Client: The target is a Gfo/Idh/MocA-like oxidoreductase N-terminal domain-containing protein from Mesangiospermae.

Target sequence: MADETKVRFGIVGCAQISIKLCKALSKAPNATLIAIGSRSLEKATAFATEQGLLEVVRVYGSYEAVLEDDEVDAVYIPLPTALHATWAVKAAKRGKHVLLEKPVAMNVAELDRILEACEVNGVQFMDGTMWVHHPRTKKMKEALSDEQRFGQLKW

Starting minibinder: HRSARRRAIERQVRLSFAVLALAEIFEDQVELSDDELRRAVDEIVEAVRETGDDGLPDRVADAVYDIYAGLNEDDARRFVELFDERLAAQ

Structure prediction before any mutation:
Amino acid sequence: MADETKVRFGIVGCAQISIKLCKALSKAPNATLIAIGSRSLEKATAFATEQGLLEVVRVYGSYEAVLEDDEVDAVYIPLPTALHATWAVKAAKRGKHVLLEKPVAMNVAELDRILEACEVNGVQFMDGTMWVHHPRTKKMKEALSDEQRFGQLKW
Amino acid sequence: HRSARRRAIERQVRLSFAVLALAEIFEDQVELSDDELRRAVDEIVEAVRETGDDGLPDRVADAVYDIYAGLNEDDARRFVELFDERLAAQ
């Protein structure tokens, strides 16, 4: 019986860091993993097989397919930082809540795009810190601005 | 009903994200200062209260302990003690 009160997660990308999230999802009291996507079905299938998930999650050969799954409520995006804005915006437009791997964005402009898309589409965004309650925080923007001046991102 | 479920999920997402973010921070061996740990505890307490599920606090404590104890038992105990303390406070 599906637990309709649990947040159903999709993972956009079969990265090594995704393994740790799969473990955390299995223990989370109000979340469940239902979908995994990679650029190739072969990679997604191999990842699911290695994690013992093949019979319990939907496996997709594209990132888009995870976002198109109407049963997915929220997505985790462990892709390289340069891809975060692209896929977070697409997820928000499909009504998916967004959990991003740190660092959140390459620069302030990309962060603003992510935050605006989440706000406009009525979805929540989180970047792995406990301080991001709403998409726009002064401290996060200040940290990204400092990193641009020195060419490094602290988060 | 899709709209009813969407609103129910919105109430749950904050808790799900907070628990997962904490697990990721711990897995990366990021040390939390006392202030940062208290803020994490406060966020999870607020999220648990927003769900309105009286049975959820114990399940959250168990889940966070299981996540943390596998990595650092002292930190797991510290989290649970603070979590219980903050839940009892008004």
């Amino acid at each position: 019986m599906a637990d309709e009160t649990k947040v159903r997660f999709g993972i956009v990308g079969c990265a090594q860091i995704s393994i740790k999230l799969c473990k955390a999802l299995s223990k989370a009291p109000n979340a469940t993993l239902i979908a995994i996507g990679s650029r190739s079905l072969e990679k997604a299938t191999a990842f699911a097989t290695e994690q013992g998930l093949l019979e319990v999650v939907r496996v997709y050969g594209s990132y888009e397919a995870v976002l198109e799954d109407d049963e997915v409520d929220a997505v985790y995006i462990p892709l390289p930082t340069a891809l975060h804005a692209t896929w977070a915006v697409k997820a928000a437009k499909r009504g998916k809540h967004v959990l991003l791997e740190k660092p959140v964005a390459m620069n302030v402009a990309e962060l603003d795009r992510i935050l605006e898309a989440c706000e406009v589409n009525g979805v929540q965004f989180m970047d792995g810190t406990m301080w991001v309650h709403h998409p726009r925080t002064k401290k996060m923007k200040e940290a990204l601005s400092d990193e641009q001046r020195f060419g490094q991102l602290k988060w | 009903h899709r709209s009813a479920r969407r609103r129910a999920i919105e109430r749950q997402v904050r808790l799900s994200f907070a628990v997962l973010a904490l697990a990721e921070i711990f897995e990366d061996q990021v040390e939390l200062s006392d202030d940062e740990l208290r803020r994490a505890v406060d966020e999870i307490v607020e999220a648990v209260r927003e769900t309105g599920d009286d049975g959820l606090p114990d399940r959250v404590a168990d889940a966070v302990y299981d996540i943390y104890a596998g990595l650092n038992e002292d930190d797991a105990r510290r989290f649970v003690e603070l979590f219980d303390e903050r839940l009892a406070a008004q």

Consultant: All structures and binding outcomes here are computed, so experiments might show something different.

Client: The first step makes the binder substitutions Arg2Lys, Arg6Leu and Ser16Val. Does this variant retain less predicted affinity than the starting design?

Consultant: Yes, it is predicted to retain less, so the start remains the incumbent. In binder helix 1, Arg2 and Arg6 make little contact, whereas Ser16 rests against target Phe9 and hydrogen-bonds to target Asn30. Valine lacks the hydroxyl for that bond, which may matter, but the variant cannot be placed reliably and no substitution is isolated.

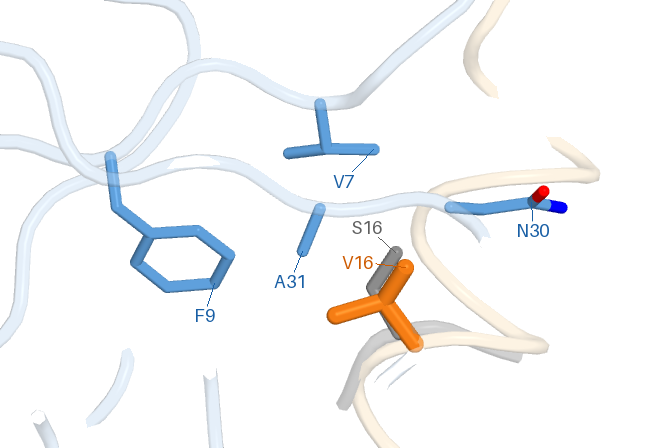
Ser16Val, with the old side chain in gray, the new in orange, and target Val7, Phe9, Asn30 and Ala31 in blue. The close-ups each come from a single predicted structure, whose polar contacts are dashed; a bond that most other predictions lack is treated as absent in the text.

Client: Is Ser16Thr alone an improvement or a regression?

Consultant: Neither; its predicted binding is on par, and serine stays. Threonine keeps the contact with target Phe9 and the bond to Asn30, and its extra methyl reaches target Val7. Elsewhere, packing against target His133 and Met130 is lost. The site appears to tolerate a slightly larger hydroxyl-bearing residue.

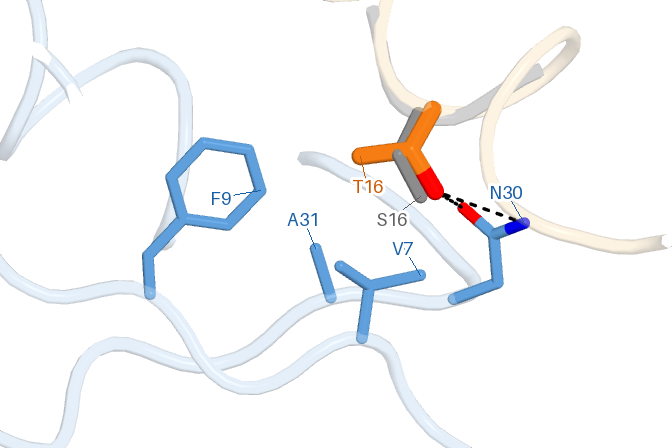
Ser16Thr beside target Val7, Phe9 and Asn30.

Client: What's the verdict on Ile9Glu, Ala18Met and Asp28Tyr?

Consultant: Unfavorable: weaker predicted binding, with no dependable pose. Binder Ile9 lies against target Thr5, Val7 and Asp73, so glutamate would replace a hydrophobic contact with a charge beside another acid. Tyrosine would also forfeit the salt bridge from binder Asp28 to target Lys102, while methionine adds bulk near target Met126. Any of these could contribute.

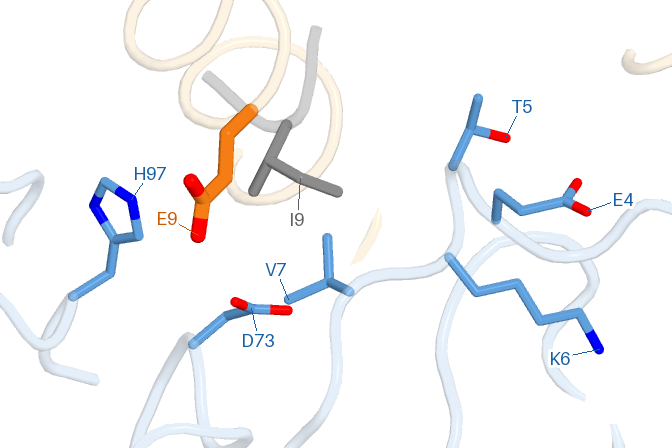
Ile9Glu with target Thr5, Val7, Asp73 and His97.

Client: Does the Arg14Met and Ala23Ile variant retain less modelled affinity than the incumbent?

Consultant: Yes, it is expected to retain less, and its placement is uncertain. Binder Arg14 hydrogen-bonds to target His133, an interaction methionine is poorly suited to keep. Binder Ala23 only grazes target Ala24, and isoleucine may not fit there. The two effects cannot be separated.

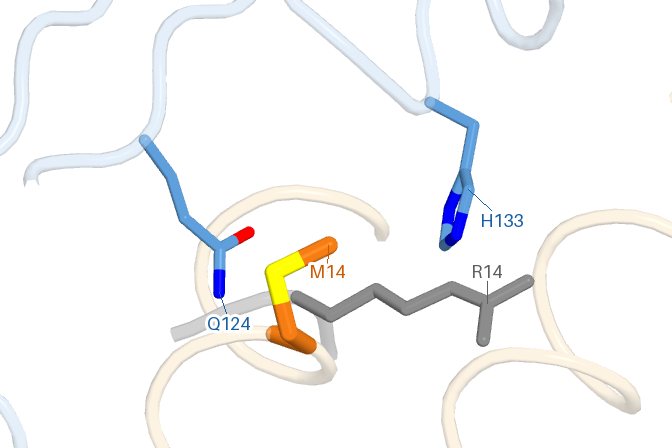
Arg14Met, laid onto the earlier design's pose, near target Gln124 and His133.

Client: Is Val13Ala an improvement or a regression?

Consultant: A predicted regression. Binder Val13 nestles among target Val7, His97 and Gln124, and with alanine no convincing pose emerges. Removing two methyl groups probably leaves that space underfilled.

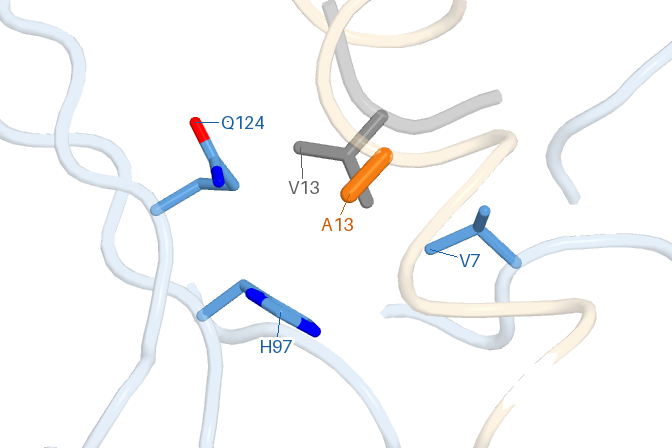
Val13Ala among target Val7, His97 and Gln124.

Client: What's the verdict on Ala63Glu?

Consultant: Unfavorable: weaker computed binding. Ala63, in binder helix 3, just brushes target Lys27 and Pro29, and the variant has no reliable pose. Those light contacts explain little, though a long, charged side chain may lack room beside this target loop.

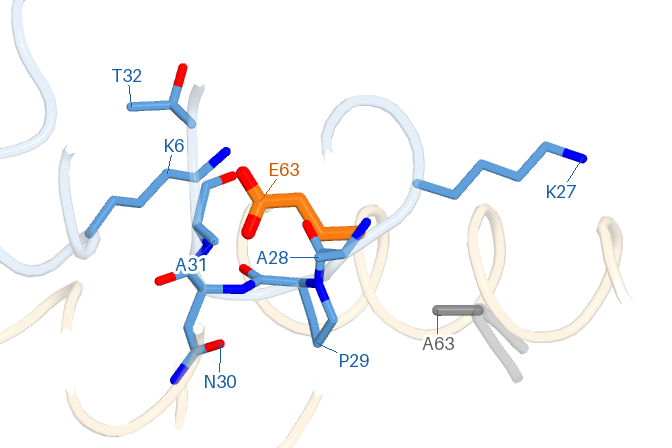
Ala63Glu, overlaid on the earlier design's pose, with target Lys27, Ala28, Pro29 and Asn30.

Client: Do Leu20Phe and Ala40Leu leave less predicted affinity than the incumbent has?

Consultant: Yes, less is predicted, with no settled placement. Binder Leu20 fits a hydrophobic pocket of target Phe9, Leu21, Ala24, Leu25 and Leu99, while Ala40 in binder helix 2 meets target Met130. Both substitutions enlarge residues already in contact, so crowding at either site is plausible.

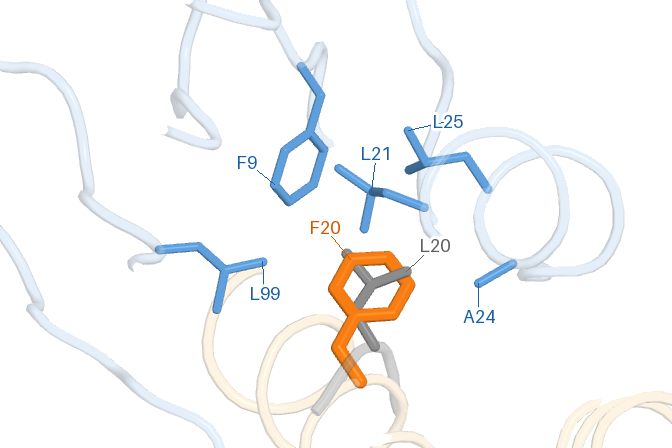
Leu20Phe among target Phe9, Leu21, Ala24, Leu25 and Leu99.

Client: Is Ala18Val with Glu36Tyr an improvement or a regression?

Consultant: A predicted improvement, and it becomes the incumbent. Binder Ala18 only skims target Met126, whereas valine sits against it. Binder Glu36 has no steady partner, but tyrosine lies against target Trp131, a good match for an aromatic ring. Binder Phe17 also gains contact with target Phe125, and binder Glu24 a hydrogen bond to target Tyr76, while binder Ala40 leaves target Met130. The added packing probably helps, though neither substitution can claim the credit alone.

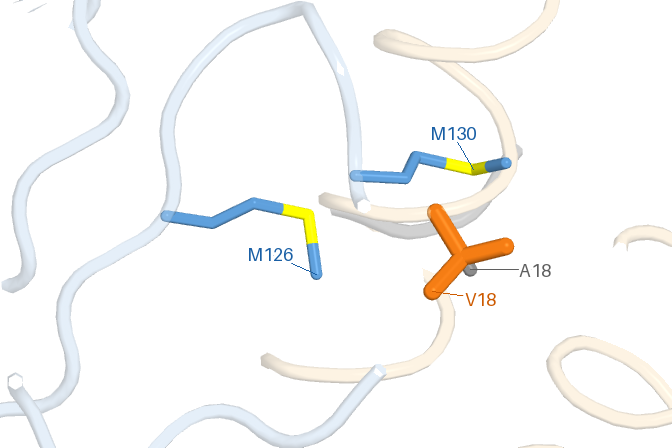
Ala18Val beside target Met126 and Met130.

Client: What's the verdict on Gln12Phe, Ser16Tyr and Ile25Glu?

Consultant: Unfavorable: much weaker predicted binding, without a trustworthy pose. Binder Gln12 and Ser16 both hydrogen-bond to target Asn30, and large rings could disrupt that arrangement. Binder Ile25 touches target Met130, a poor partner for a carboxylate. The cause could lie at any of these sites.

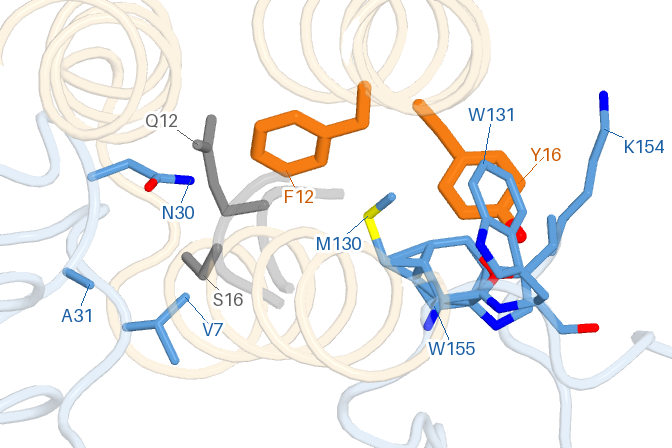
Ser16Tyr and Gln12Phe, laid onto the earlier design's pose, with target residues including Val7, Asn30 and Ala31.

Client: Are Ser16Thr, Val18Ile and Ile67Val together an improvement or a regression?

Consultant: A predicted regression. Binder position 16 loses target Val7, position 18 nearly loses target Met126, and position 67 keeps target Lys27 but loses Ala24. The binder shifts, picking up target Asp3 but giving up a backbone hydrogen bond to target Gln124 and contacts with Phe125 and Gly128. Since Ser16Thr alone is neutral in the starting design, the other substitutions or the combination seem likelier causes.

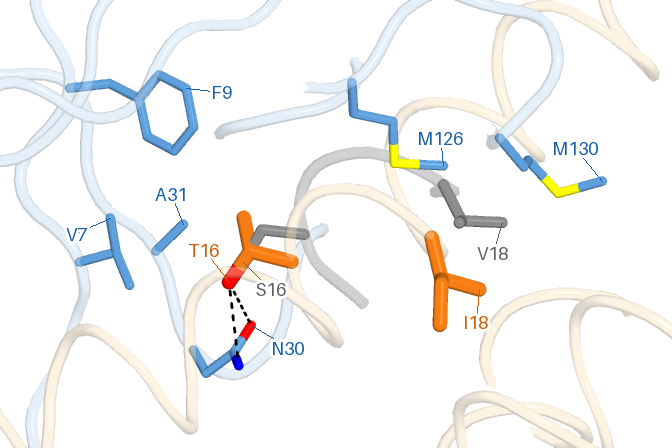
Ser16Thr and Val18Ile with target Val7, Phe9, Asn30 and Met126.

Client: Does the Val13Leu, Ser16Val and Leu56Met variant retain less computed affinity?

Consultant: Yes, far less is predicted, and no clear pose emerges. Leucine may overfill the space by target Val7, His97 and Gln124, and valine again removes the hydroxyl facing target Asn30. Binder Leu56 has only a glancing contact with target Pro29, but its substitution cannot be excluded as a cause.

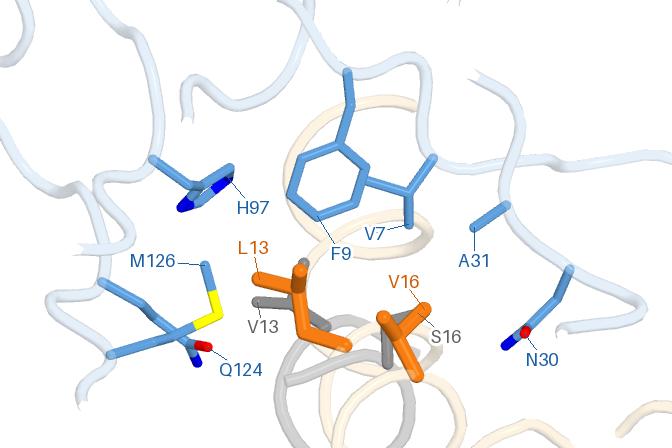
Val13Leu and Ser16Val with target Val7, Phe9, Asn30, His97 and Gln124.

Client: What's the verdict on Arg5Lys with Phe17Trp?

Consultant: Unfavorable: much weaker modelled binding, with the placement unresolved. Binder Phe17 is buried against the target's strands, touching Phe9, Ala74, His97, Val98, Leu99, Phe125 and Met126. Tryptophan may be too large for such an enclosed site. Lysine keeps the charge of binder Arg5 but might not reproduce its salt bridge to target Asp73 or its bond to the backbone of target Lys6.

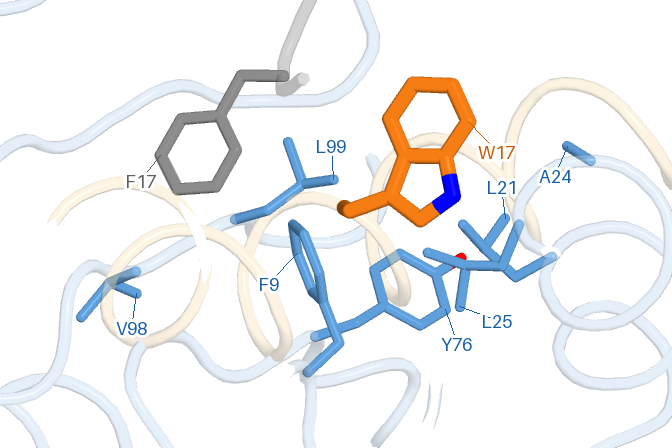
Phe17Trp, superimposed on the earlier design's pose, with target Phe9, Tyr76, Val98 and Leu99.

Client: Do Ala8Ile, Glu24Ala and Glu43Asp leave less predicted affinity than the incumbent has?

Consultant: Yes, the prediction is for less. Binder Ile8 firms up a faint contact with target Thr5, and binder Asp43 forms a salt bridge to target Arg136 where glutamate only grazes Trp131. However, binder Ala24 has no steady contact and loses the hydrogen bond to target Tyr76. That loss may outweigh the gains, even though it removes a like charge near target Glu101.

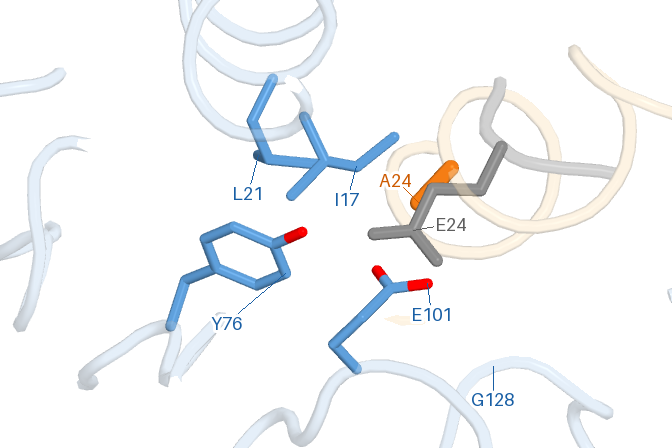
Glu24Ala with target Ile17, Tyr76, Glu101 and Gly128.

Client: Is Arg14Ile an improvement or a regression?

Consultant: A large predicted regression, with no credible pose. In the incumbent, Arg14 merely brushes target Gln124, so the contacts don't explain it. Both hydrophobic replacements tried here occur in poorer variants, hinting that the charge or polarity matters.

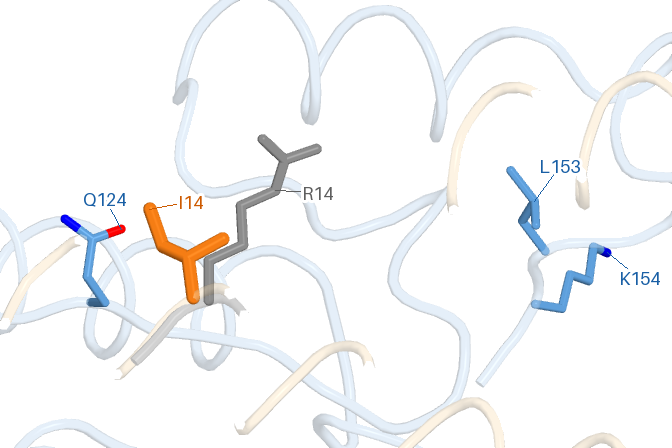
Arg14Ile near target Gln124, Leu153 and Lys154.

Client: What's the verdict on Gln12His?

Consultant: Favorable: stronger predicted binding, so it is carried forward. Binder Gln12 makes both side-chain and backbone hydrogen bonds to target Asn30. Histidine keeps only the backbone bond but settles against target Thr5 and Asn30, while binder Ile9 loses touch with Thr5. A compact polar ring seems to fit between these target loops better than a flexible amide.

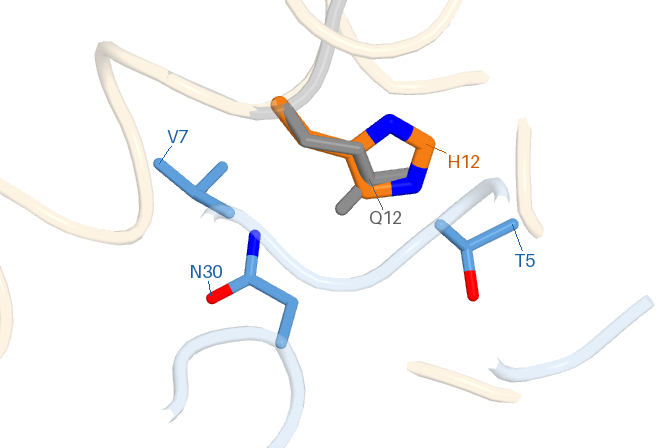
Gln12His with target Thr5, Val7 and Asn30.

Client: Does the Val18Ala, Ile25Leu and Leu71Glu variant retain less modelled affinity?

Consultant: No, it is predicted to hold more and becomes the incumbent. Leu71 in binder helix 3 has no steady contact, whereas glutamate lies along target Lys20 and forms a salt bridge with it, as binder Asp28 loses its own. Binder Ala18 still meets target Met126, and position 25 stays peripheral. Binder Glu24 now fits against target Glu101 and Lys102, bonding to the latter's backbone, while binder Val19 leaves target Ala28. The new charge pair is a plausible contributor, but it isn't tested alone.

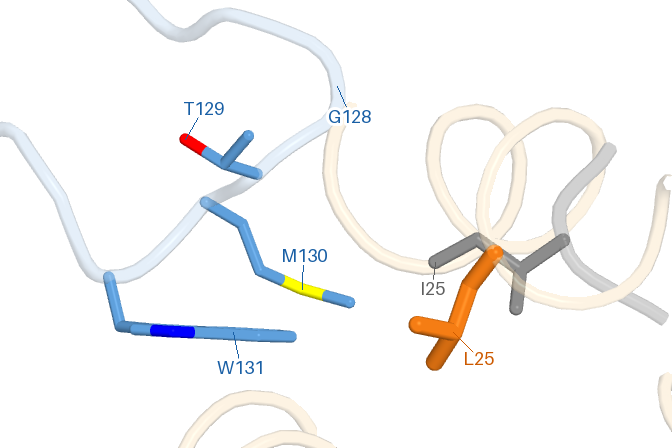
Ile25Leu near target Gly128, Thr129, Met130 and Trp131.

Client: Which design is best overall?

Consultant: This incumbent: HRSARRRAIERHVRLSFAVLALAELFEDQVELSDDYLRRAVDEIVEAVRETGDDGLPDRVADAVYDIYAGENEDDARRFVELFDERLAAQ

It carries Gln12His, Ile25Leu, Glu36Tyr and Leu71Glu, with position 18 back to alanine. Its predicted binding is far better than the start's, and its interface is modelled with confidence.

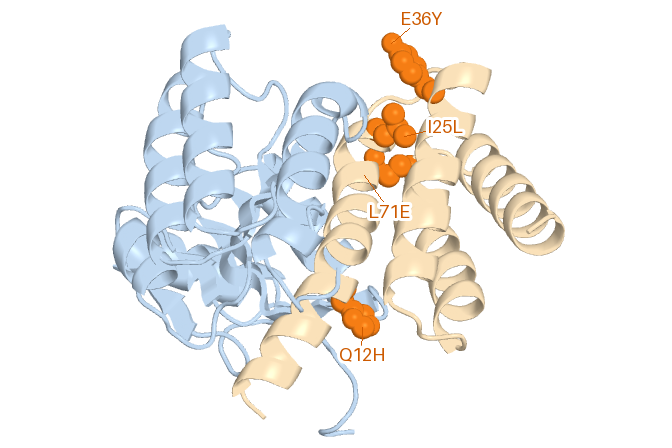
The final complex, with the target pale blue, the binder pale orange and side chains that differ from the start as orange spheres.

Client: What does this target want from a binder?

Consultant: The predictions favor a closely fitted hydrophobic face on binder helix 1: Ile9 and Val13 around target Val7, Phe17 against the strands, and Leu20 between strands and helix. Shrinking Val13 is unfavorable alone, and variants enlarging positions 13, 17 or 20 all fare worse, though always alongside other substitutions.

Around that core, they favor histidine at binder position 12 and a small hydroxyl-bearing residue at 16, although Ser16 no longer bonds to target Asn30 in the final model. Alanine or valine suits position 18. The best design also pairs binder Arg5 with target Asp73, binder Glu24 with target Tyr76, binder Tyr36 with target Trp131, and binder Glu71 with target Lys20, none of them tested in isolation.

The predictions argue against isoleucine in place of binder Arg14 and glutamate in place of Ala63, however light their contacts look. More tentatively, they disfavor acids at binder positions 9 and 25, and large aromatic rings at 12 and 16.